The target is a protein containing the nickel-binding C-terminal domain of the transcription factor NikR, from an unclassified Elusimicrobiota bacterium, with the sequence MNMKNAPLDRFTVCLEQGLLARLDEISAERGYPSRSQAMADFIRRALVKKEWKGGRDCAGTISIVYDPADSRPGRGVEKLVGAHAKSVLSVQSHPLRGGKTLCTATVTGRPAELQRLADALRALKGVTHGSFSIISPL

The binder is a 67-residue minibinder, and the first template was this starting design: GITIILRVDSDDPLDDLSRAVLQQVLALYRAQAADDDGTLIVNVKLRRVNGVLRADSTPRRDPRAAQ

Co-folded model of the target and the binder:
Amino acid sequence: MNMKNAPLDRFTVCLEQGLLARLDEISAERGYPSRSQAMADFIRRALVKKEWKGGRDCAGTISIVYDPADSRPGRGVEKLVGAHAKSVLSVQSHPLRGGKTLCTATVTGRPAELQRLADALRALKGVTHGSFSIISPL
Amino acid sequence: GITIILRVDSDDPLDDLSRAVLQQVLALYRAQAADDDGTLIVNVKLRRVNGVLRADSTPRRDPRAAQ
């Protein structure tokens, strides 16, 4: 977020004892340089979740992992991407160490539609792992 | 450390989306090869199918660096 042109709000909060220390722990783990930046990021993530409930368009990433010796998941990916081409910006496929293939789709659309696509990709025969992450309604 | 060279074969001129995808490919291979030395050549095929940008990578280690 670029705050250069936005005025800053200032407020005071009362928190349960110990909660602020928990925030500091999370901030260190995730590399936030200040409490303000950590809190701003948490608020932005909550707003993305709120936009999800409202059904507004969003952008996201769907990733699956499968064995390239099994031809079924690759064919399934092509079929599903073709059926959802308006929602798919890109598809990447890369071999990983250990011999599996990572396939990642960058997608846009309504959250329910993207969830259905993610579920269908994960359900392809031969897929061993899958994830779906919503980034932002933009 | 490791040097990663992307060799890109693209049906179309590179646009912002293609460049973003190539940066993601580079990051992936750097993460997988973090404790390696030498040179890794990665061939990346870019094409569009029904408006969807498709990127398929094939890693190939440089024999001169690996010996």
């Amino acid at each position: 977020m670029n705050m250069k042109n936005a005025p800053l709000d200032r407020f005071t909060v009362c928190l349960e004892q110990g909660l602020l220390a928990r925030l500091d722990e999370i901030s260190a783990e995730r590399g936030y340089p200040s409490r303000s930046q950590a809190m701003a990021d948490f608020i932005r993530r909550a707003l993305v979740k709120k936009e999800w409930k409202g059904g507004r368009d969003c952008a996201g990433t769907i990733s699956i992992v499968y064995d390239p010796a099994d031809s079924r998941p690759g064919r399934g990916v092509e079929k599903l991407v073709g059926a959802h081409a308006k929602s798919v910006l890109s598809v990447q496929s890369h071999p990983l160490r250990g011999g599996k293939t990572l396939c990642t789709a960058t997608v846009t659309g309504r959250p329910a539609e993207l969830q259905r696509l993610a579920d269908a990709l994960r359900a392809l025969k031969g897929v061993t792992h899958g994830s779906f992450s919503i980034i932002s309604p933009l | 450390g490791i040097t990663i060279i992307l060799r890109v074969d693209s049906d179309d001129p590179l646009d912002d989306l293609s460049r973003a995808v190539l940066q993601q490919v580079l990051a992936l291979y750097r993460a997988q090869a973090a404790d390696d030395d030498g040179t890794l050549i990665v061939n990346v095929k870019l094409r569009r199918v029904n408006g969807v940008l498709r990127a398929d990578s094939t890693p190939r280690r440089d024999p001169r660096a690996a010996q």

NikR proteins are nickel-responsive gene regulators, and the chain shown may be one domain of a longer protein. The site combined a target helix (Val77, Glu78, Val81, Ala85), the loop residue Val88, and a strand running from Leu89 through Pro95, with Leu96 and Leu102 at its edge. Strand 3 of the binder lay along that target strand, and Leu53, Ala55 and Ser57 shared backbone hydrogen bonds with it. Binder Val52 packed on Val81, Ala85, Val88 and Ser90, while helix 1 of the binder covered Leu89, Gln92 and His94. The structures were computed models, and whether a swap helped, hurt or made no difference to binding was also a computed judgment, not a measurement.

Looking at Arg54Phe, the predicted binding verdict was neutral, and the starting design remained the template. Binder Arg54, on strand 3, had formed a salt bridge with target Glu78 and packed on Val91. Phe54 packed on Glu78, Val81 and Val91, while binder Arg47 picked up a salt bridge with Glu78. The added nonpolar contact probably offset the loss of Arg54's charge.

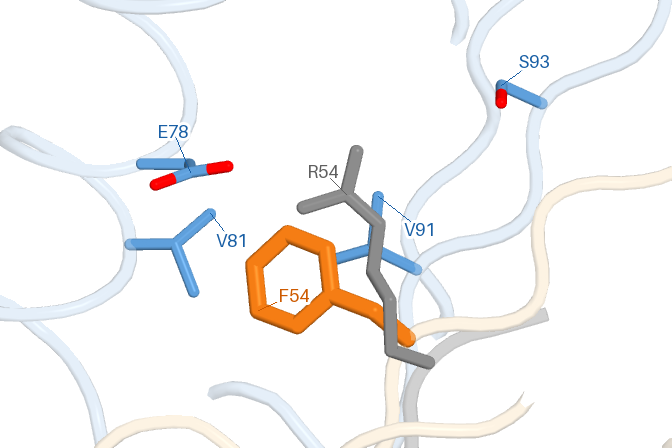
Close-up of Arg54Phe, with the old side chain in gray, the new one in orange, and target residues Glu78, Val81, Val91 and Ser93 in blue. Only one of the repeated predictions is pictured each time, with dashes for its possible hydrogen bonds; the text goes by what most predictions agree on, which may be fewer bonds.

The next mutant was Tyr29Ser; target binding was predicted to be preserved, and the template did not change. Tyr29, on helix 1 of the binder, had only grazed target His94 and Pro95, and Ser29 grazed His94 alone. Nearby, binder Gln32 gained hydrogen bonds to His94 and to the backbone of Pro95, while Val25 lost its packing on His94. The tyrosine was probably contributing little in this template, so there was little to lose.

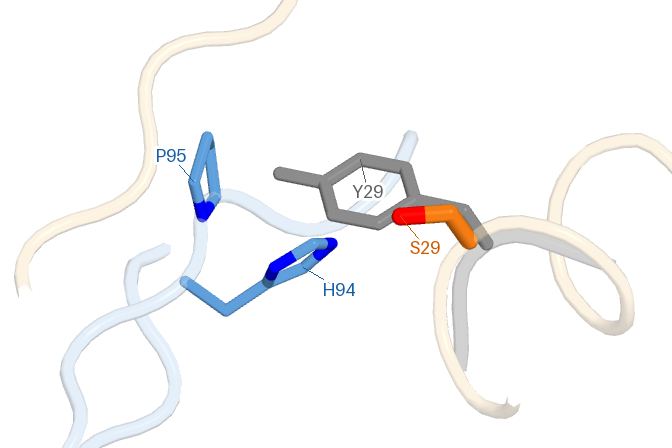
Close-up of Tyr29Ser, with target residues His94 and Pro95.

What happened to predicted binding with Leu17Glu, Gln24Thr and Arg54Lys together was that it went down, by a large margin, and the template was kept. Leu17 had packed on target Leu89, Gln24 had hydrogen-bonded to Gln92, and Arg54 had paired with Glu78. The mutant's modelled placement was too uncertain for its new contacts to be read. A charged glutamate in place of a leucine that packed on another leucine is a plausible contributor, but the three swaps were never separated.

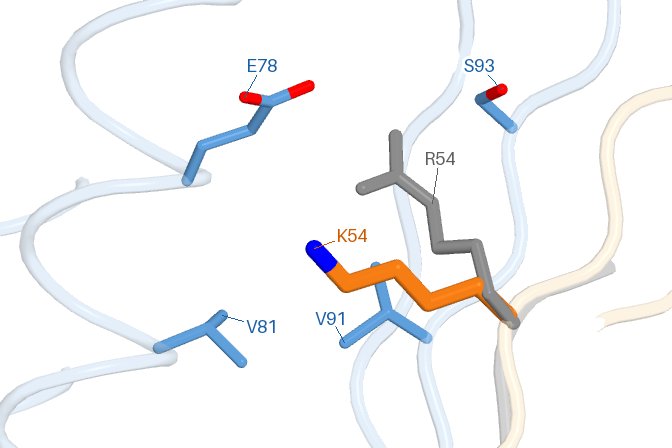
Close-up of Arg54Lys, with target residues Glu78, Val81, Val91 and Ser93.

It was Arg54Trp whose consequences came next: binding was predicted to improve, and the swap was carried into the template. Trp54 packed on target Val77, Glu78, Val81 and Val91, where Arg54 had offered a salt bridge to Glu78 and packing on Val91. Binder Arg47 again supplied a salt bridge to Glu78. The phenylalanine tried earlier had not reached Val77, so the larger aromatic surface of tryptophan probably made the difference.

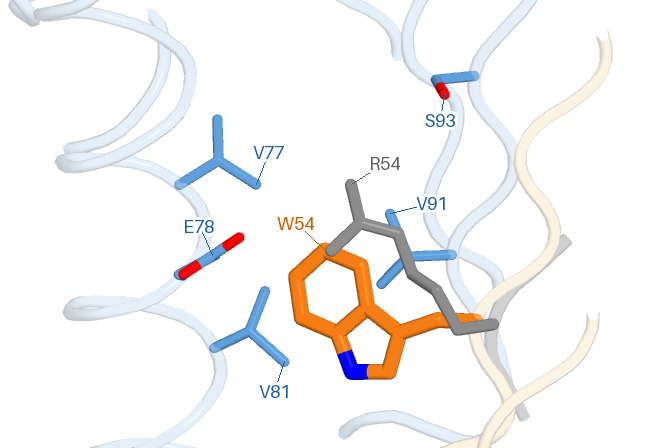
Close-up of Arg54Trp, with target residues Val77, Glu78, Val81, Val91 and Ser93.

Grafting Leu28Phe and Ala55Ser onto the template improved its predicted grip on the target, and both swaps were carried forward. On helix 1, Leu28 had packed on target His94; Phe28 packed on His94 and Leu102. On strand 3, Ser55 kept the backbone hydrogen bonds to Val91 and Ser93 and the packing on Gln92 that Ala55 had made. Binder Tyr29 now hydrogen-bonded to His94 and packed on it. The larger aromatic ring at position 28 may have helped, though the pair was not tested apart.

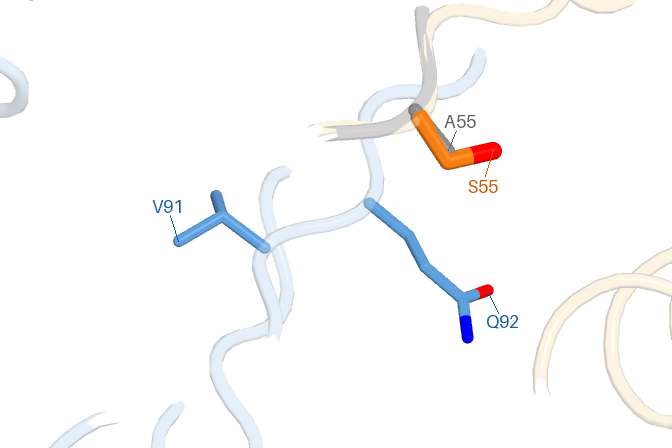
Close-up of Ala55Ser, with target residues Val91 and Gln92.

Looking at Gln24Ile with Leu53Phe, the predicted binding verdict was strongly unfavorable, and the template stood. Gln24 had hydrogen-bonded to target Gln92. Leu53 had paired through its backbone with Leu89 and Val91 while its side chain packed on Ser90. No reliable placement emerged for this mutant, so the fate of those contacts is unknown. Isoleucine cannot replace the side-chain hydrogen bond of glutamine, which may account for part of the loss.

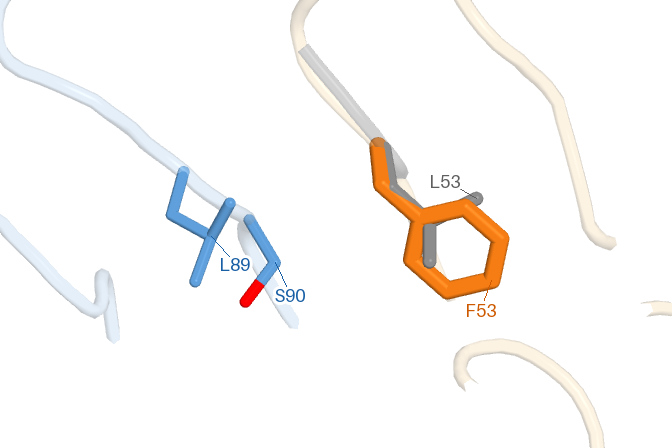
Close-up of Leu53Phe, with target residues Leu89 and Ser90.

The following mutant was Leu17Phe with Leu53Tyr; predicted target binding was greatly diminished, and neither swap was kept. By this template Leu17 only brushed target Leu89, whereas Phe17 packed on Leu89 and Ser90. Tyr53 held the same contacts as Leu53. Binder Tyr29, however, lost its hydrogen bond and packing with His94. The added bulk may have disturbed the neighboring contacts, but which swap was responsible is unresolved.

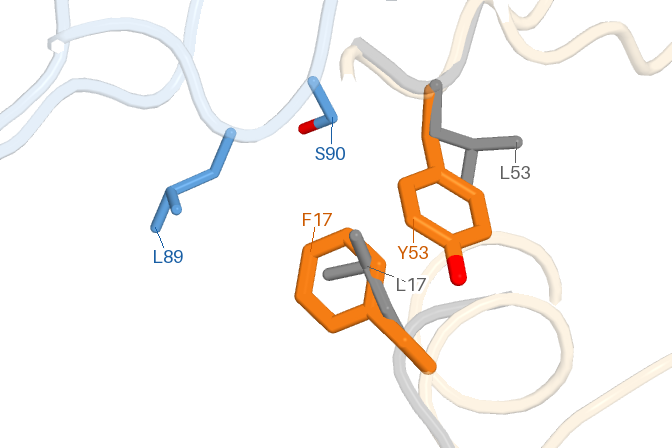
Close-up of Leu53Tyr and Leu17Phe, with target residues Leu89 and Ser90.

What happened to predicted binding with Val25Thr, Asp35Gly and Asp56Gln was that it stayed put, and the template did too. Thr25 still packed on target His94, and residue 35, in a loop, touched nothing on the target before or after. Asp56 had hydrogen-bonded to Ser93, which Gln56 only skimmed. Tyr29 again lost His94, and Phe28 exchanged Leu102 for Leu96, while binder Gln32 packed on Arg97 and Ser57 gained a hydrogen bond to the backbone of Ser93. These gains may have balanced the losses, though the contacts do not settle it.

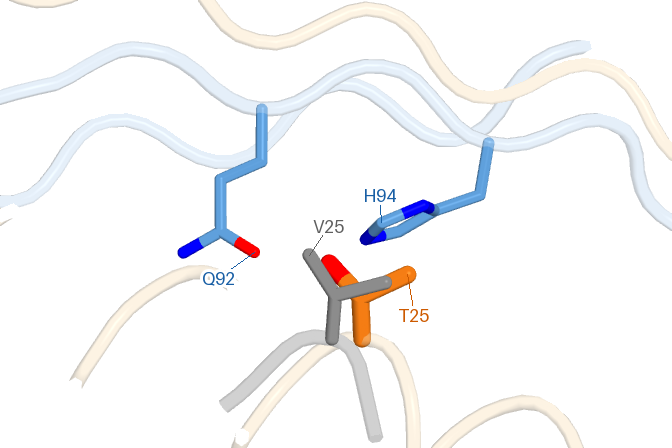
Close-up of Val25Thr, with target residues Gln92 and His94.

It was Ala31Glu, Asp36Glu and Thr39Val whose consequences were examined next: binding was predicted to improve, and all three entered the template. None of these positions, on helix 1, a loop and strand 2 respectively, held steady contact with the target before or after. Asp36 had formed a salt bridge with target Arg97 in the starting model, but that was already gone. The contacts do not explain the gain, and the three swaps cannot be ranked against one another.

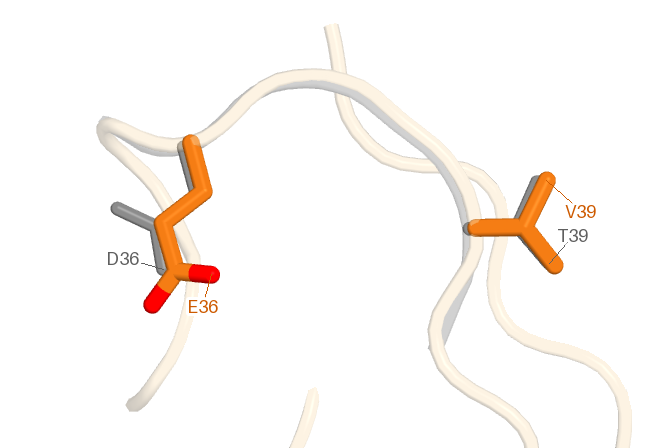
Close-up of Asp36Glu and Thr39Val, where no target residue is close enough to be drawn.

Grafting Ser10Pro, Leu26Ala and Tyr29His onto the template loosened its predicted grip on the target, so the template stayed as it was. Residues 10 and 26 made no target contact in either version. Tyr29 had hydrogen-bonded to and packed on target His94; His29 packed on Pro95 instead, and binder Ser55 lost its packing on Gln92. Losing the tyrosine's contacts with His94 probably contributed, but this mutant alone could not show how much.

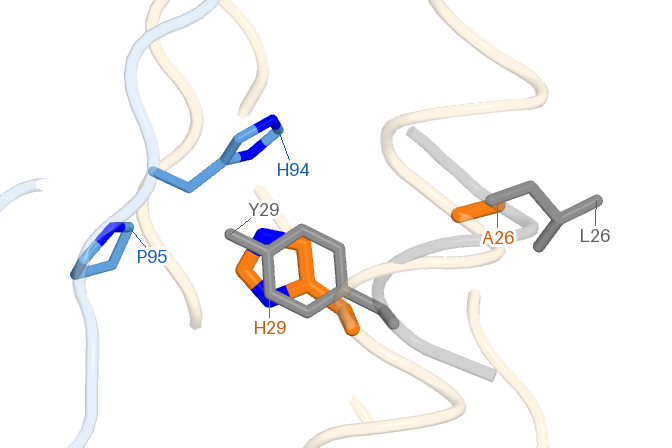
Close-up of Tyr29His and Leu26Ala, with target residues His94 and Pro95.

Looking at Ala34Pro, Trp54Arg and Ser55Ala, the predicted binding verdict was unfavorable by a wide margin, and the template was retained. Trp54 had packed on target Val77, Glu78, Val81 and Val91; Arg54 made only marginal contact there. Ala55 kept its backbone hydrogen bonds but lost the packing on Gln92. Tyr29 lost His94, and Leu53 lost its backbone bond with Leu89. Giving up the broad aromatic surface of Trp54 was probably costly, in keeping with the earlier single swap, but the shares of the other two are unknown.

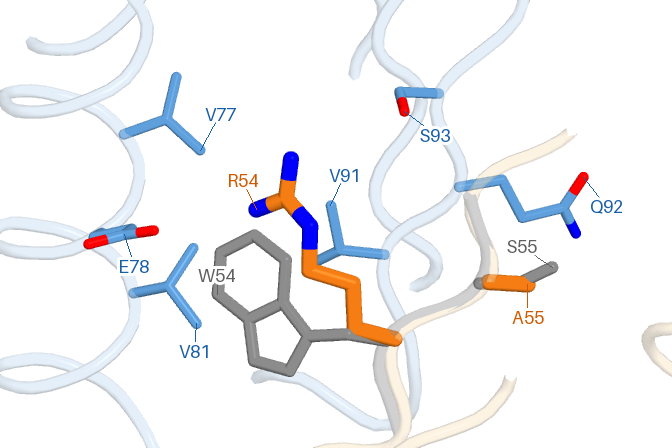
Close-up of Trp54Arg and Ser55Ala, with target residues Val77, Glu78, Val81, Val91, Gln92 and Ser93.

Then came the mutant Val21Leu, Ser55Arg and Ser57Gln; predicted target binding was severely diminished, and the template was unchanged. Val21 had packed on target Gln92, as had Ser55, and Ser57 had hydrogen-bonded to His94 and, through its backbone, to Ser93. The model gave no dependable placement for the mutant. A long, charged arginine may have been hard to fit where a small serine had sat, although the swaps were tested only together.

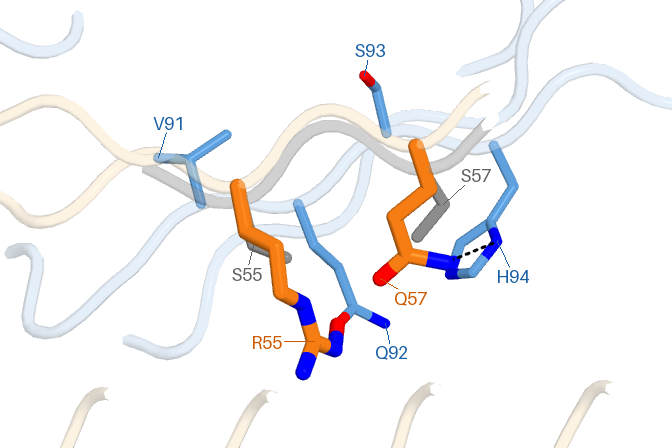
Close-up of Ser55Arg and Ser57Gln, with target residues Val91, Gln92, Ser93 and His94.

What happened to predicted binding with Tyr29Leu was that it went down, and the template kept its tyrosine. Tyr29 had hydrogen-bonded to and packed on target His94, while Leu29 held no steady contact with the target. Leucine is nonpolar and cannot hydrogen-bond through its side chain, which probably explains much of the loss.

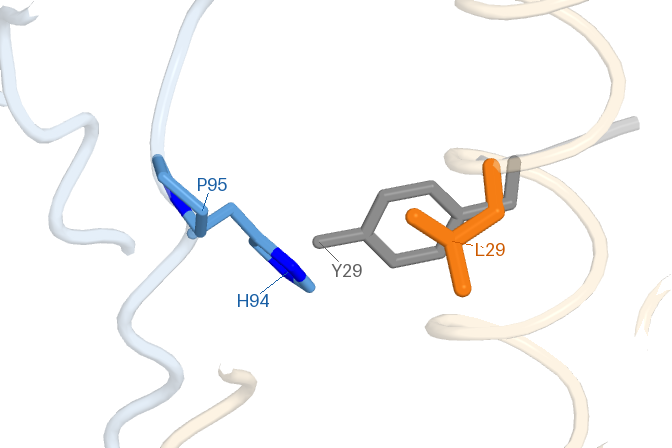
Close-up of Tyr29Leu, with target residues His94 and Pro95.

It was Ser55Ile whose consequences followed: binding was predicted to worsen, and Ser55 stayed in the template. Ile55 preserved the backbone hydrogen bonds to target Val91 and Ser93 and the packing on Gln92. The changes came from its neighbors, as Tyr29 lost His94 and Phe28 moved from Leu102 to Leu96. The bulkier side chain probably disturbed that surrounding packing.

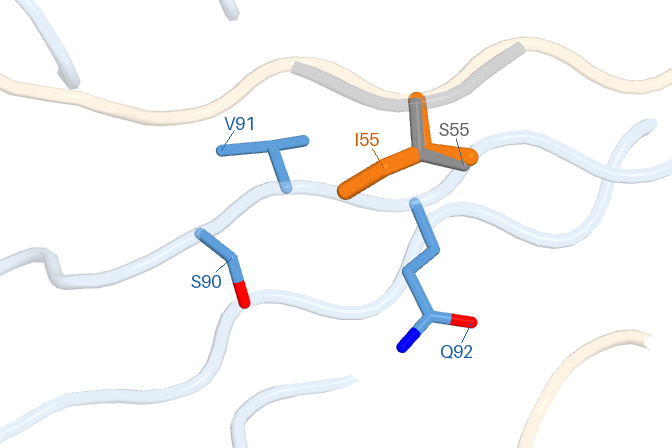
Close-up of Ser55Ile, with target residues Ser90, Val91 and Gln92.

Grafting Asp56Gln alone onto the template left its predicted grip on the target unchanged, and the template was not replaced. Asp56, on strand 3, had hydrogen-bonded to target Ser93, and Gln56 merely skimmed it. That hydrogen bond was probably worth little overall.

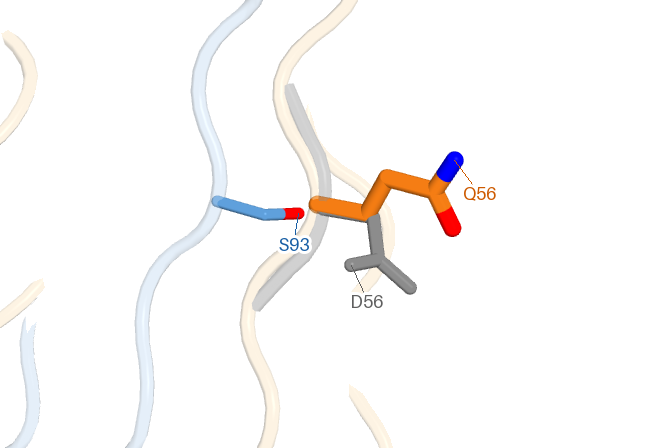
Close-up of Asp56Gln tested alone, with target residue Ser93.

Looking at Leu26Ala with Asp56Gln, the predicted binding verdict was neutral, and the template held. Gln56 again lost the hydrogen bond to target Ser93. Residue 26, on helix 1, touched no target residue as leucine or as alanine, so trimming it probably removed nothing the interface relied on.

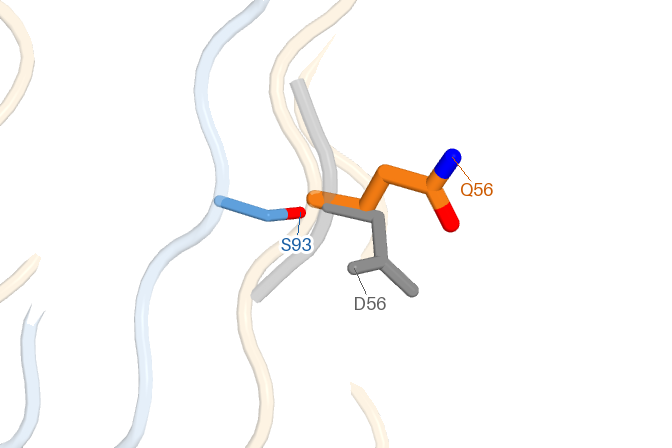
Close-up of Asp56Gln tested with Leu26Ala, with target residue Ser93.

Next was the mutant Tyr29His on its own; predicted target binding was diminished, and the template kept Tyr29. The tyrosine's hydrogen bond and packing on target His94 gave way to a glancing contact from His29. Histidine is also polar and aromatic, but its smaller side chain probably covered less of the target.

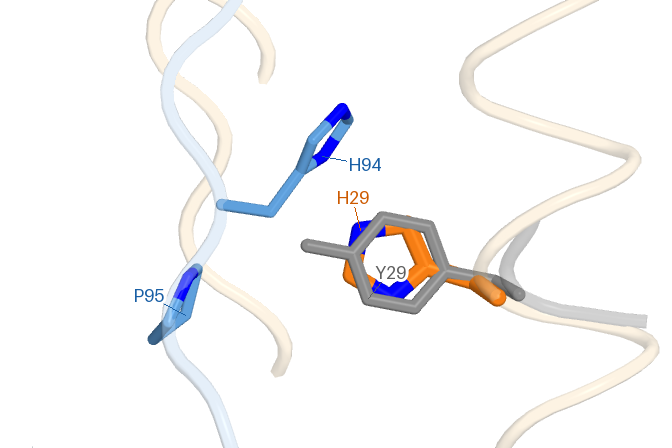
Close-up of Tyr29His tested alone, with target residues His94 and Pro95.

What happened to predicted binding with Ala34Arg was that it stayed put, and the template was left alone. Residue 34 sat in a binder loop and made no steady contact with the target as alanine or as arginine. The added positive charge probably had no target partner within reach.

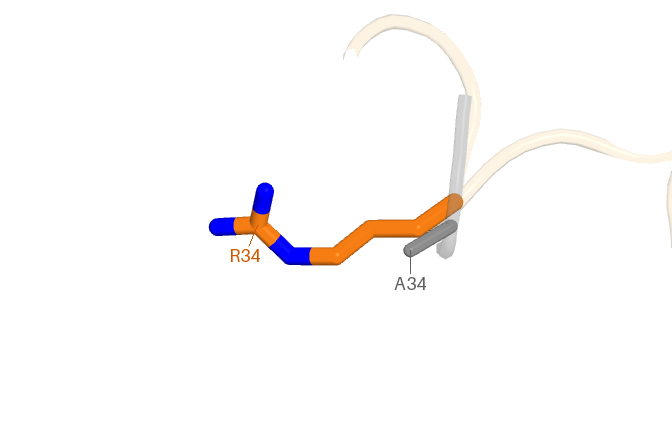
Close-up of Ala34Arg, where no target residue is close enough to be drawn.

The overall best was the template carrying Leu28Phe, Ala31Glu, Asp36Glu, Thr39Val, Arg54Trp and Ala55Ser, predicted to bind far better than the starting design: GITIILRVDSDDPLDDLSRAVLQQVLAFYREQAADEDGVLIVNVKLRRVNGVLWSDSTPRRDPRAAQ

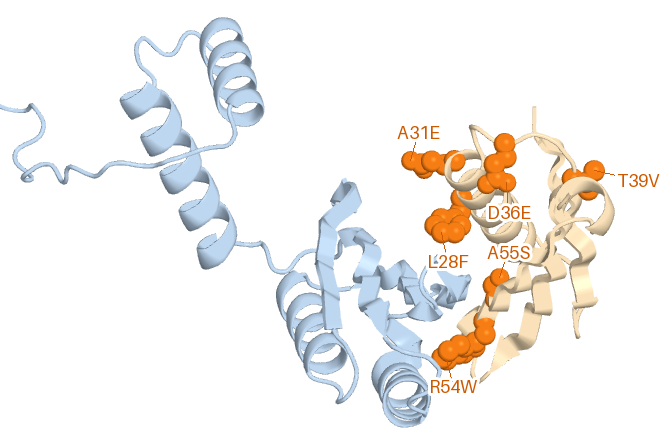
The whole final complex, with the target in pale blue, the binder in pale orange, and the side chains that differ from the start shown as orange spheres.

For this target, the predictions favor a binder strand paired with target residues Leu89 to Ser93, flanked by a helix over Gln92 and His94. The clearest lesson is at position 54, which faces Val77, Glu78, Val81 and Val91: tryptophan was favored, phenylalanine merely matched arginine, and Arg47 could take over the charge pairing with Glu78. Position 29 favors tyrosine once it engages His94. Leucine and histidine were each predicted to be worse there, although serine cost nothing in the starting design, where the tyrosine had little contact.

Position 55 favors a small side chain beside Gln92. Isoleucine alone was unfavorable, and arginine appeared only in a poor combination; serine has not been shown to beat alanine. Phenylalanine at 28 is promising for reaching His94 and Leu102, but it arrived together with Ser55. Leu17, Gln24 and Leu53 are best changed cautiously, since every combination that altered them was predicted to be far worse, though no single swap was isolated. Position 56 tolerated glutamine, so its hydrogen bond to Ser93 seems dispensable. Finally, the gain from Glu31, Glu36 and Val39 shows that positions away from the interface can matter to the prediction, for reasons the contacts do not reveal.